Substitutions in a minibinder against GcvH

The target is the glycine cleavage system protein GcvH from a Planctomycetota bacterium.

Target sequence: MAETRYTEKHEWARLEDDGLVTCGITQHAVDELNDLTFLDYRVAAGDTVEQGQVFGEIDSVKATSELFAPVSGTVEEINERFTSEDELPAINASPQGEGWMIKIKPSDASQHGALLDEAAYEAHCG

Starting binder sequence: SLEEVRYRVRRVLRRFIPDPDRLSDEDLLRQLEYARERFEREGKEIPREQAEYLIEEFREALRQQ

In silico complex, binder last:
């Protein structure tokens, strides 16, 4: 069964049945950012990332935020939809569905389970 | 801060002009005003709002120097 865990920086990480980790930003992050203007990927498919490494930056009208890799591994895919700014509202509408940003083939199986579960993440947000 | 505003302005401009890192504050502001006008003509309302916000922030930051 797929399991979603979270970072303190408001990324979600879903461990899929095929072993990939799908990642994006949470509804909390979307609510704080509001209208998005640009997603600047700093990684491409085939790149290696370390847990906590910046994989991109996302801009809204009033803010810019760095996006951090929840787990170490190889970037299997970026969501190419969001290289078009016209598609960014899908992130606002469905941040944990169609708004997924990257898929990582994890190199350290222990990292996902050490992330925050939903209850701990909600407690972190207050 | 003025540096944070410069960073964000350059992020917007990098999509349209080469090497905004070398522009003066006056040239950055001028180019940002052109970008806002471009977004308006293209009907891109949210990027236009970002540009307007940054124009105001940049002018205010420059006044406080």

Every structure and outcome here is a computed prediction, not a laboratory measurement.

Trial 1. R11E with E49S is predicted to weaken binding greatly relative to the starting design, the first incumbent. Binder Arg11, on helix 1, forms salt bridges with target Asp40, Glu57 and Asp59, while binder Glu49, on helix 3, rests against target Val61. The variant has no reliable pose. A glutamate facing that acidic patch is probably repelled, though E49S may contribute.

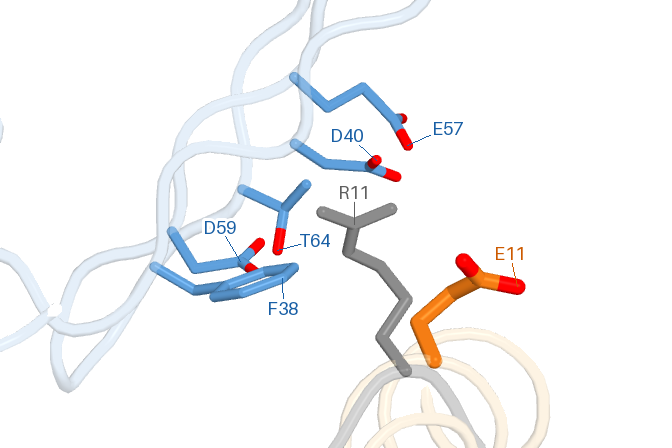
R11E laid onto the earlier pose near target Asp40, Glu57 and Asp59, with the old side chain gray, the new one orange and target residues blue. In every panel, a dashed line is a polar contact in that particular model; the text goes by what most predictions agree on, which may be fewer bonds.

Trial 2. I46P with P47L is classified as affinity-enhancing in the prediction. On helix 3, binder position 46 gives up packing against target Asp35 for only glancing contacts. Leu47 packs against target Thr37 and Glu85, which proline merely grazed, and binder Arg15 gains a hydrogen bond to the Thr37 backbone. Leucine's longer reach may explain the gain, but neither substitution is tested alone. Both enter the incumbent.

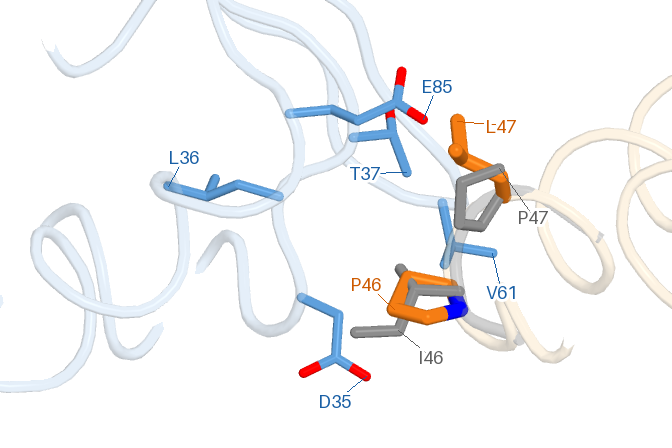
I46P and P47L with target Asp35, Thr37, Val61 and Glu85.

Trial 3. In the R11K, P46D, Y53W variant, the modelled interaction is much weaker, with no dependable pose. Lysine keeps the charge of binder Arg11 but lacks its broad, hydrogen-bonding guanidinium group. Binder Asp46 brings negative charge toward target Asp35, and tryptophan adds bulk where binder Tyr53 lies against target Val61 and Lys62. Any of these could be responsible.

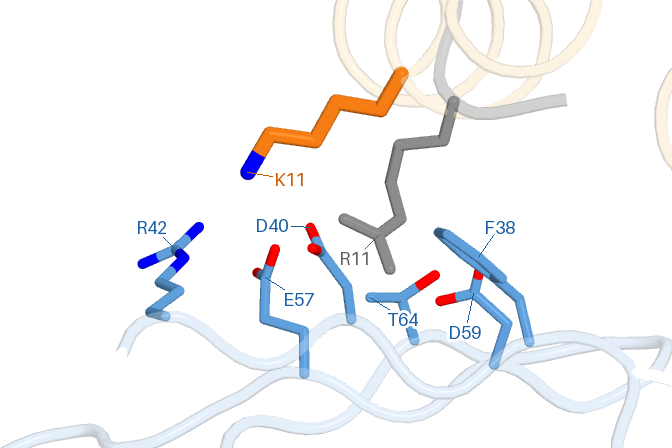
R11K laid onto the earlier pose near target Asp40, Glu57 and Asp59.

Trial 4. R11W with R15H sharply weakens predicted binding, and the complex cannot be modelled with confidence. Tryptophan cannot make the salt bridges of binder Arg11. Histidine is shorter than binder Arg15, which reaches from helix 1 to target Phe38 and the Thr37 backbone. Losing positive charge opposite an acidic surface is a likely cause.

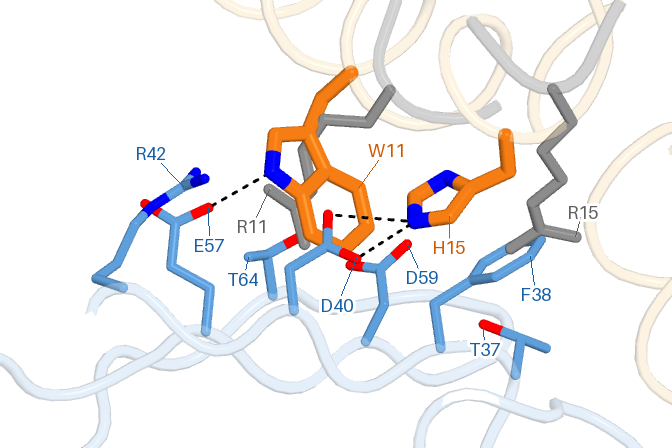
R11W and R15H with target Thr37, Phe38, Asp40, Glu57 and Asp59.

Trial 5. R14W, L47H and Y53L together are predicted to be strongly affinity-reducing. Binder His47 keeps its packing and adds hydrogen bonds to target Glu85 and the Thr37 backbone, while binder Trp14 just brushes target Phe38. However, Leu53 loses the tyrosine's packing on target Lys62 and only grazes Val61, and binder Arg8 loses its backbone hydrogen bonds to target Ser60, Val61 and Lys62. The weakened hold on this target loop appears to outweigh the new bonds.

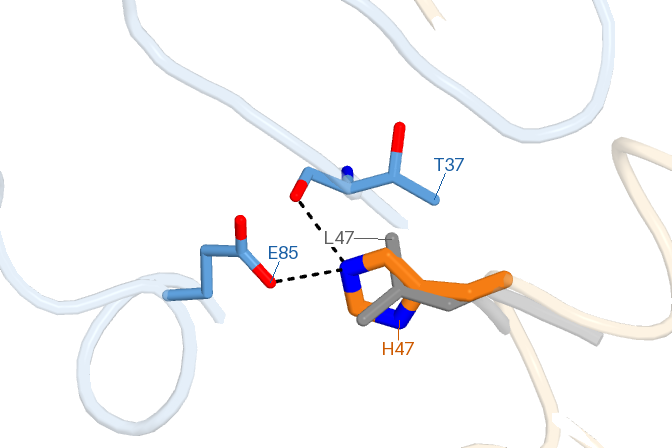
L47H with target Thr37 and Glu85.

Trial 6. In the R8I, R15E, L47K variant, the computed interaction is severely weakened and no convincing pose emerges. Binder Arg8, on helix 1, hydrogen-bonds to the target backbone from Ser60 to Ala63 and to Thr64, which an isoleucine side chain cannot do. R15E also reverses a charge facing an acidic surface, and L47K replaces the leucine lying against target Thr37 and Glu85. Their effects cannot be separated.

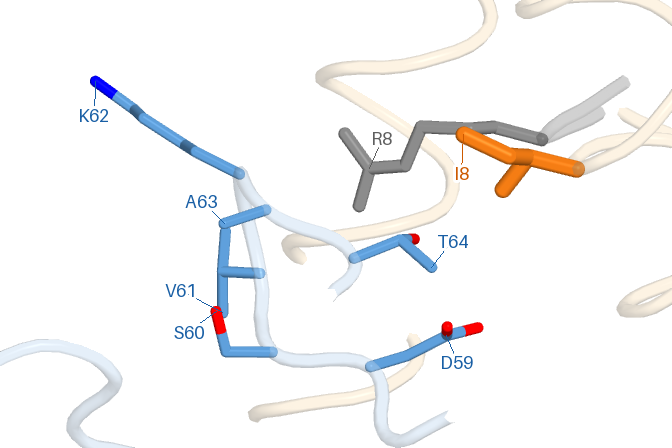
R8I with target Ser60, Val61, Lys62, Ala63 and Thr64.

Trial 7. Y7R, R8K and E49D are expected to weaken binding greatly. Binder Tyr7 hydrogen-bonds to target Arg42 and Glu57, but neither Arg7 nor Lys8 holds a lasting target contact. Binder Asp49 still touches target Val61, while binder Arg11 loses its packing on target Thr64. Positive charge alone seems insufficient at position 8, although the loss of Tyr7 may also matter.

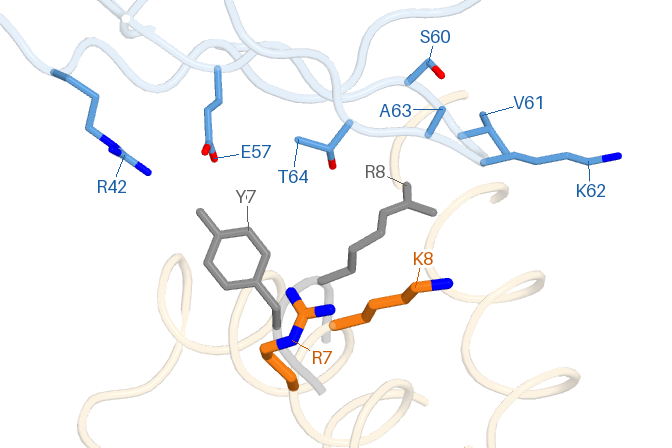
R8K and Y7R with target Arg42, Glu57 and Ser60 through Thr64.

Trial 8. R10K with Q50M is classed as affinity-reducing in the model. Binder position 10 has no stable target contact with either residue. On helix 3, Gln50 hydrogen-bonds to target Thr37 and the Ser60 backbone, whereas methionine only packs against Thr37, Phe38 and Val61. Contacts shift elsewhere, including a new salt bridge from binder Arg8 to target Asp59, but these apparently do not make up for the lost amide.

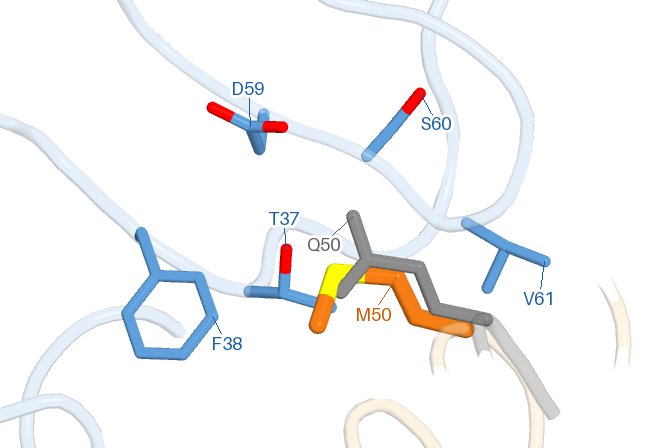
Q50M with target Thr37, Phe38, Ser60 and Val61.

Trial 9. In the R8I, Y53F variant, the predicted interaction is far weaker, without a trustworthy pose. Phenylalanine keeps the ring that binder Tyr53 sets against target Val61 and Lys62, dropping only the hydroxyl. Isoleucine removes all side-chain hydrogen bonding at binder position 8, making it the likelier cause, consistent with trial 6.

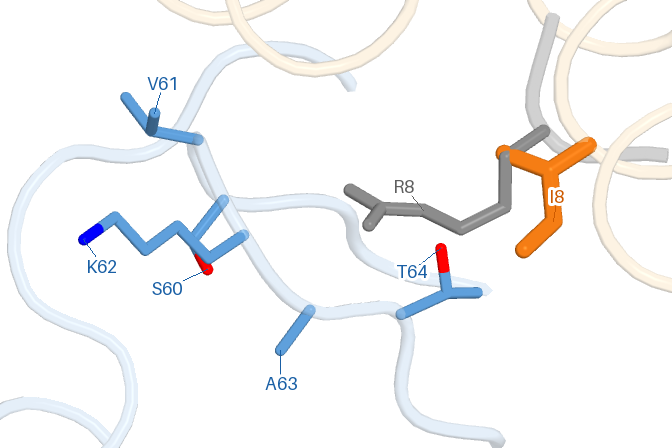
R8I beside target Ser60 through Thr64.

Trial 10. R15P, L47Y and Q50E weaken modelled binding greatly and leave the pose uncertain. Proline removes the side chain that binder Arg15 extends to target Thr37 and Phe38, and may distort helix 1. Binder Glu50 cannot donate hydrogen bonds as glutamine does, and Tyr47 adds bulk beside target Glu85. No single cause can be picked out.

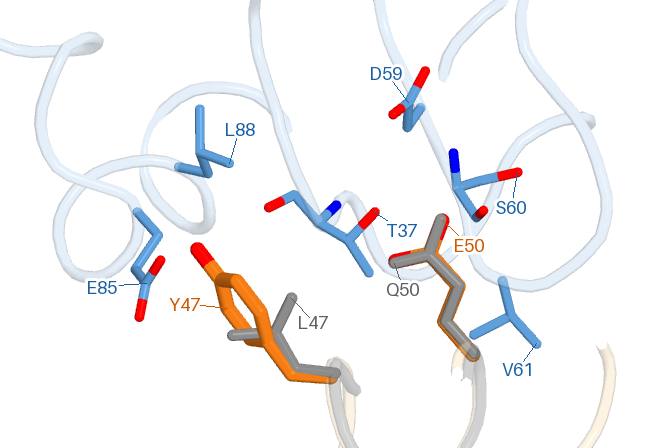
Q50E and L47Y laid onto the earlier pose near target Thr37, Ser60, Val61 and Glu85.

Trial 11. L28Q with E49M is predicted to be affinity-enhancing. Binder position 28, on helix 2, stays out of steady contact. Binder Met49 keeps the packing on target Val61 and removes the negative charge that Glu49 held near target Asp35. A nonpolar side chain plausibly suits both neighbours better, though L28Q may contribute indirectly. The incumbent takes both substitutions.

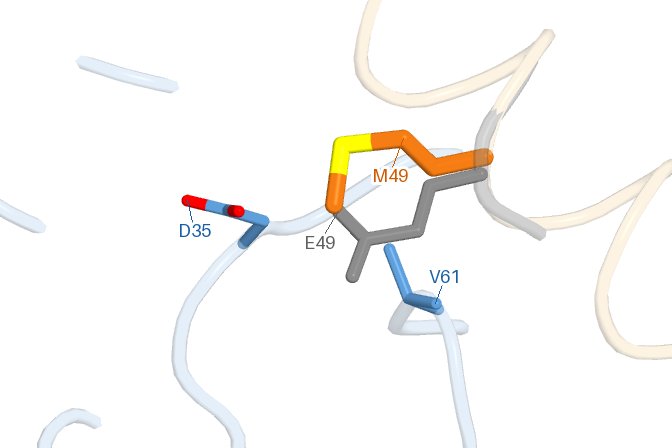
E49M with target Asp35 and Val61.

Trial 12. In the R10L, I17V variant, the computed interaction is essentially preserved. Neither binder position, on helix 1 and in the following loop, engages the target steadily before or after. Binder Arg14 gains a salt bridge with target Asp40 without evident benefit, and the incumbent stays.

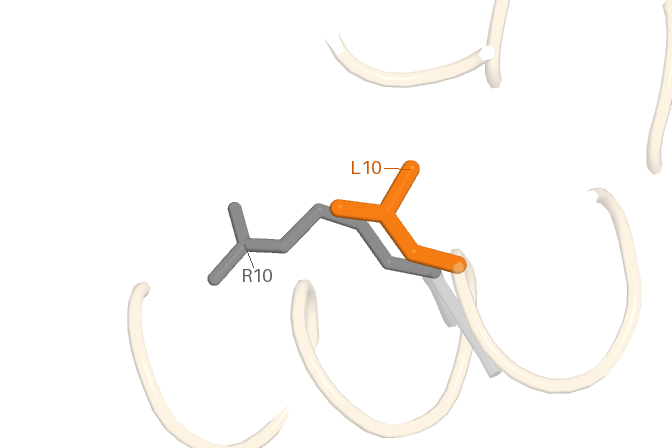
R10L, with no target residue close enough to draw.

Trial 13. Y34I, A35L and E40V strengthen predicted binding. All lie on binder helix 2 and make no lasting target contact before or after, and binder Leu47 actually loses its packing on target Thr37. The contacts do not explain the gain, which might reflect the binder's own fold. This variant becomes the incumbent.

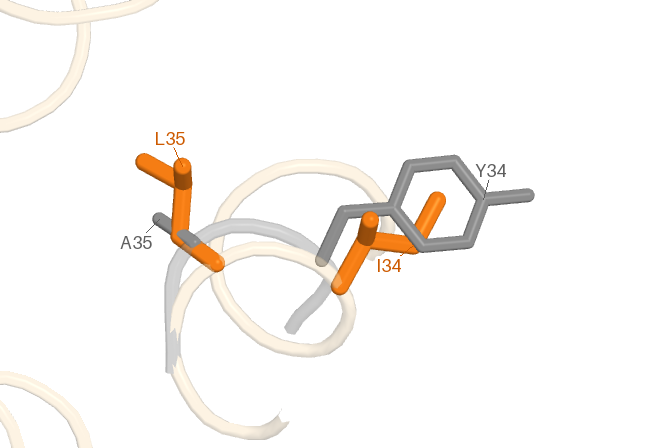
Y34I and A35L, with no target residue within drawing range.

Trial 14. R11T with L47P is classified as strongly affinity-reducing in the prediction. Binder Thr11 only skims target Glu57 and Asp59, and the arginine's salt bridges are gone. Binder Pro47 packs on target Phe38 instead of Glu85. Binder Arg15 swaps target Thr37 and Glu85 for Asp59, and binder Lys44 loses its salt bridge to target Asp86. The interface seems to rearrange without making up for Arg11, though L47P also undoes part of trial 2.

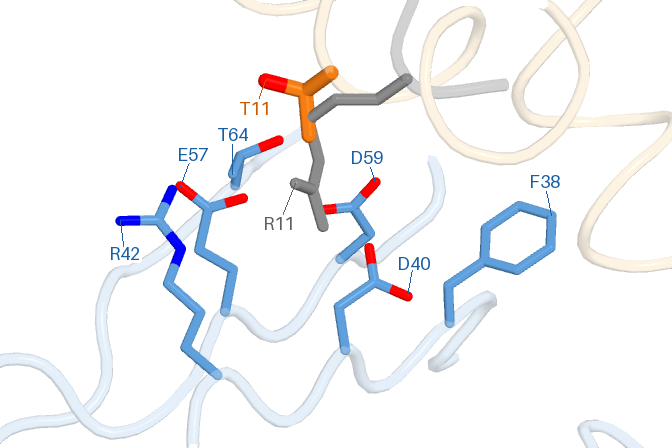
R11T with target Asp40, Glu57, Asp59 and Thr64.

Trial 15. In the R11A, R15W variant, the modelled interaction is greatly weakened, with no credible pose. Alanine cannot bridge to target Asp40, Glu57 and Asp59. Tryptophan might pack on target Phe38 but cannot replace the salt bridge from binder Arg15 to target Glu85. The lost charge pairing is the probable cause.

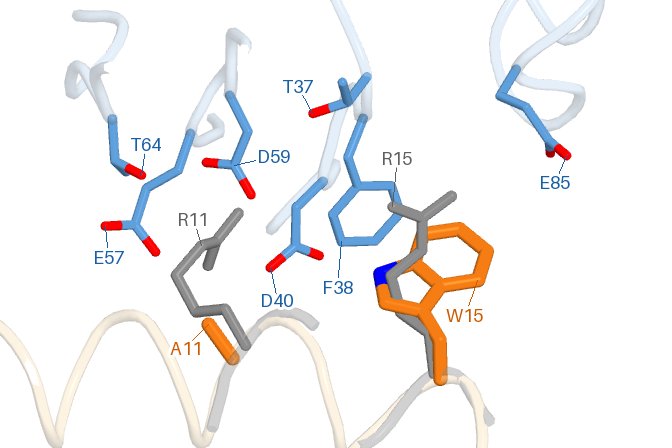
R15W and R11A laid onto the earlier pose near target Phe38, Asp40, Glu57, Asp59 and Glu85.

Trial 16. R22A with L23G leaves predicted binding about unchanged. Both positions lie in a binder loop with no steady target contact. Elsewhere, binder Arg8 gains a salt bridge to target Asp59, while binder Arg15 loses its bond to the target Thr37 backbone and binder Lys44 its bridge to target Glu85. These shifts may roughly cancel, and the incumbent stays.

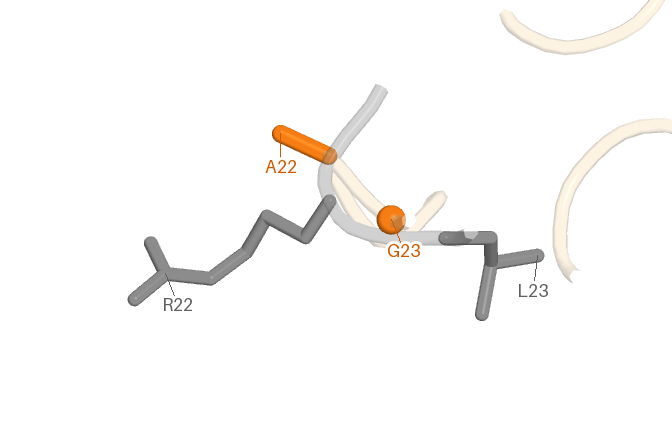
R22A and L23G, with no target residue near enough to show.

The best design is the trial 13 variant, carrying L28Q, Y34I, A35L, E40V, I46P, P47L and E49M. It is predicted to bind far better than the start, with a confidently modelled interface.

Final binder sequence: SLEEVRYRVRRVLRRFIPDPDRLSDEDQLRQLEILRERFVREGKEPLRMQAEYLIEEFREALRQQ

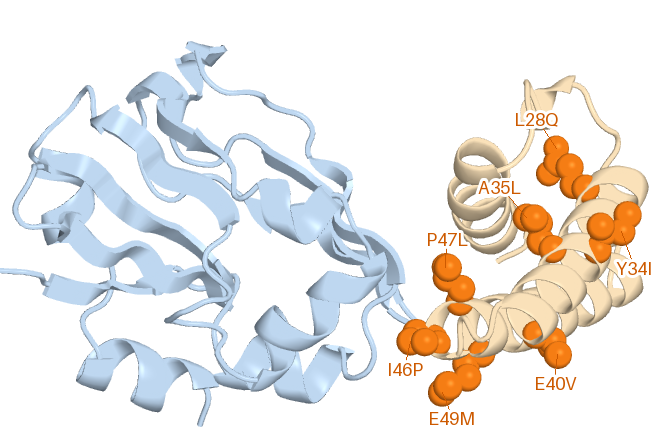
The final complex, with the target pale blue, the binder pale orange and side chains that differ from the start as orange spheres.

The predictions favor arginines on binder helix 1: Arg11 against target Asp40, Glu57 and Asp59, Arg8 along the target backbone from Ser60 to Ala63, and Arg15 at target Thr37, Phe38 and Glu85. Binder Tyr7 adds a hydrogen bond to target Glu57, and binder Lys44 pairs with target Glu85 and Asp86. On helix 3, they favor Leu47 against target Glu85, nonpolar Met49 on target Val61, the Gln50 amide bonding to target Thr37 and Ser60, and the Tyr53 ring against target Val61 and Lys62.

Because substitutions always come in groups, each preference is an inference. The predictions argue against replacing Arg8, Arg11 or Arg15, even with lysine at 8 or 11, against placing acidic side chains opposite the target's carboxylates, and against trading the hydrogen bonds of Gln50 for packing alone.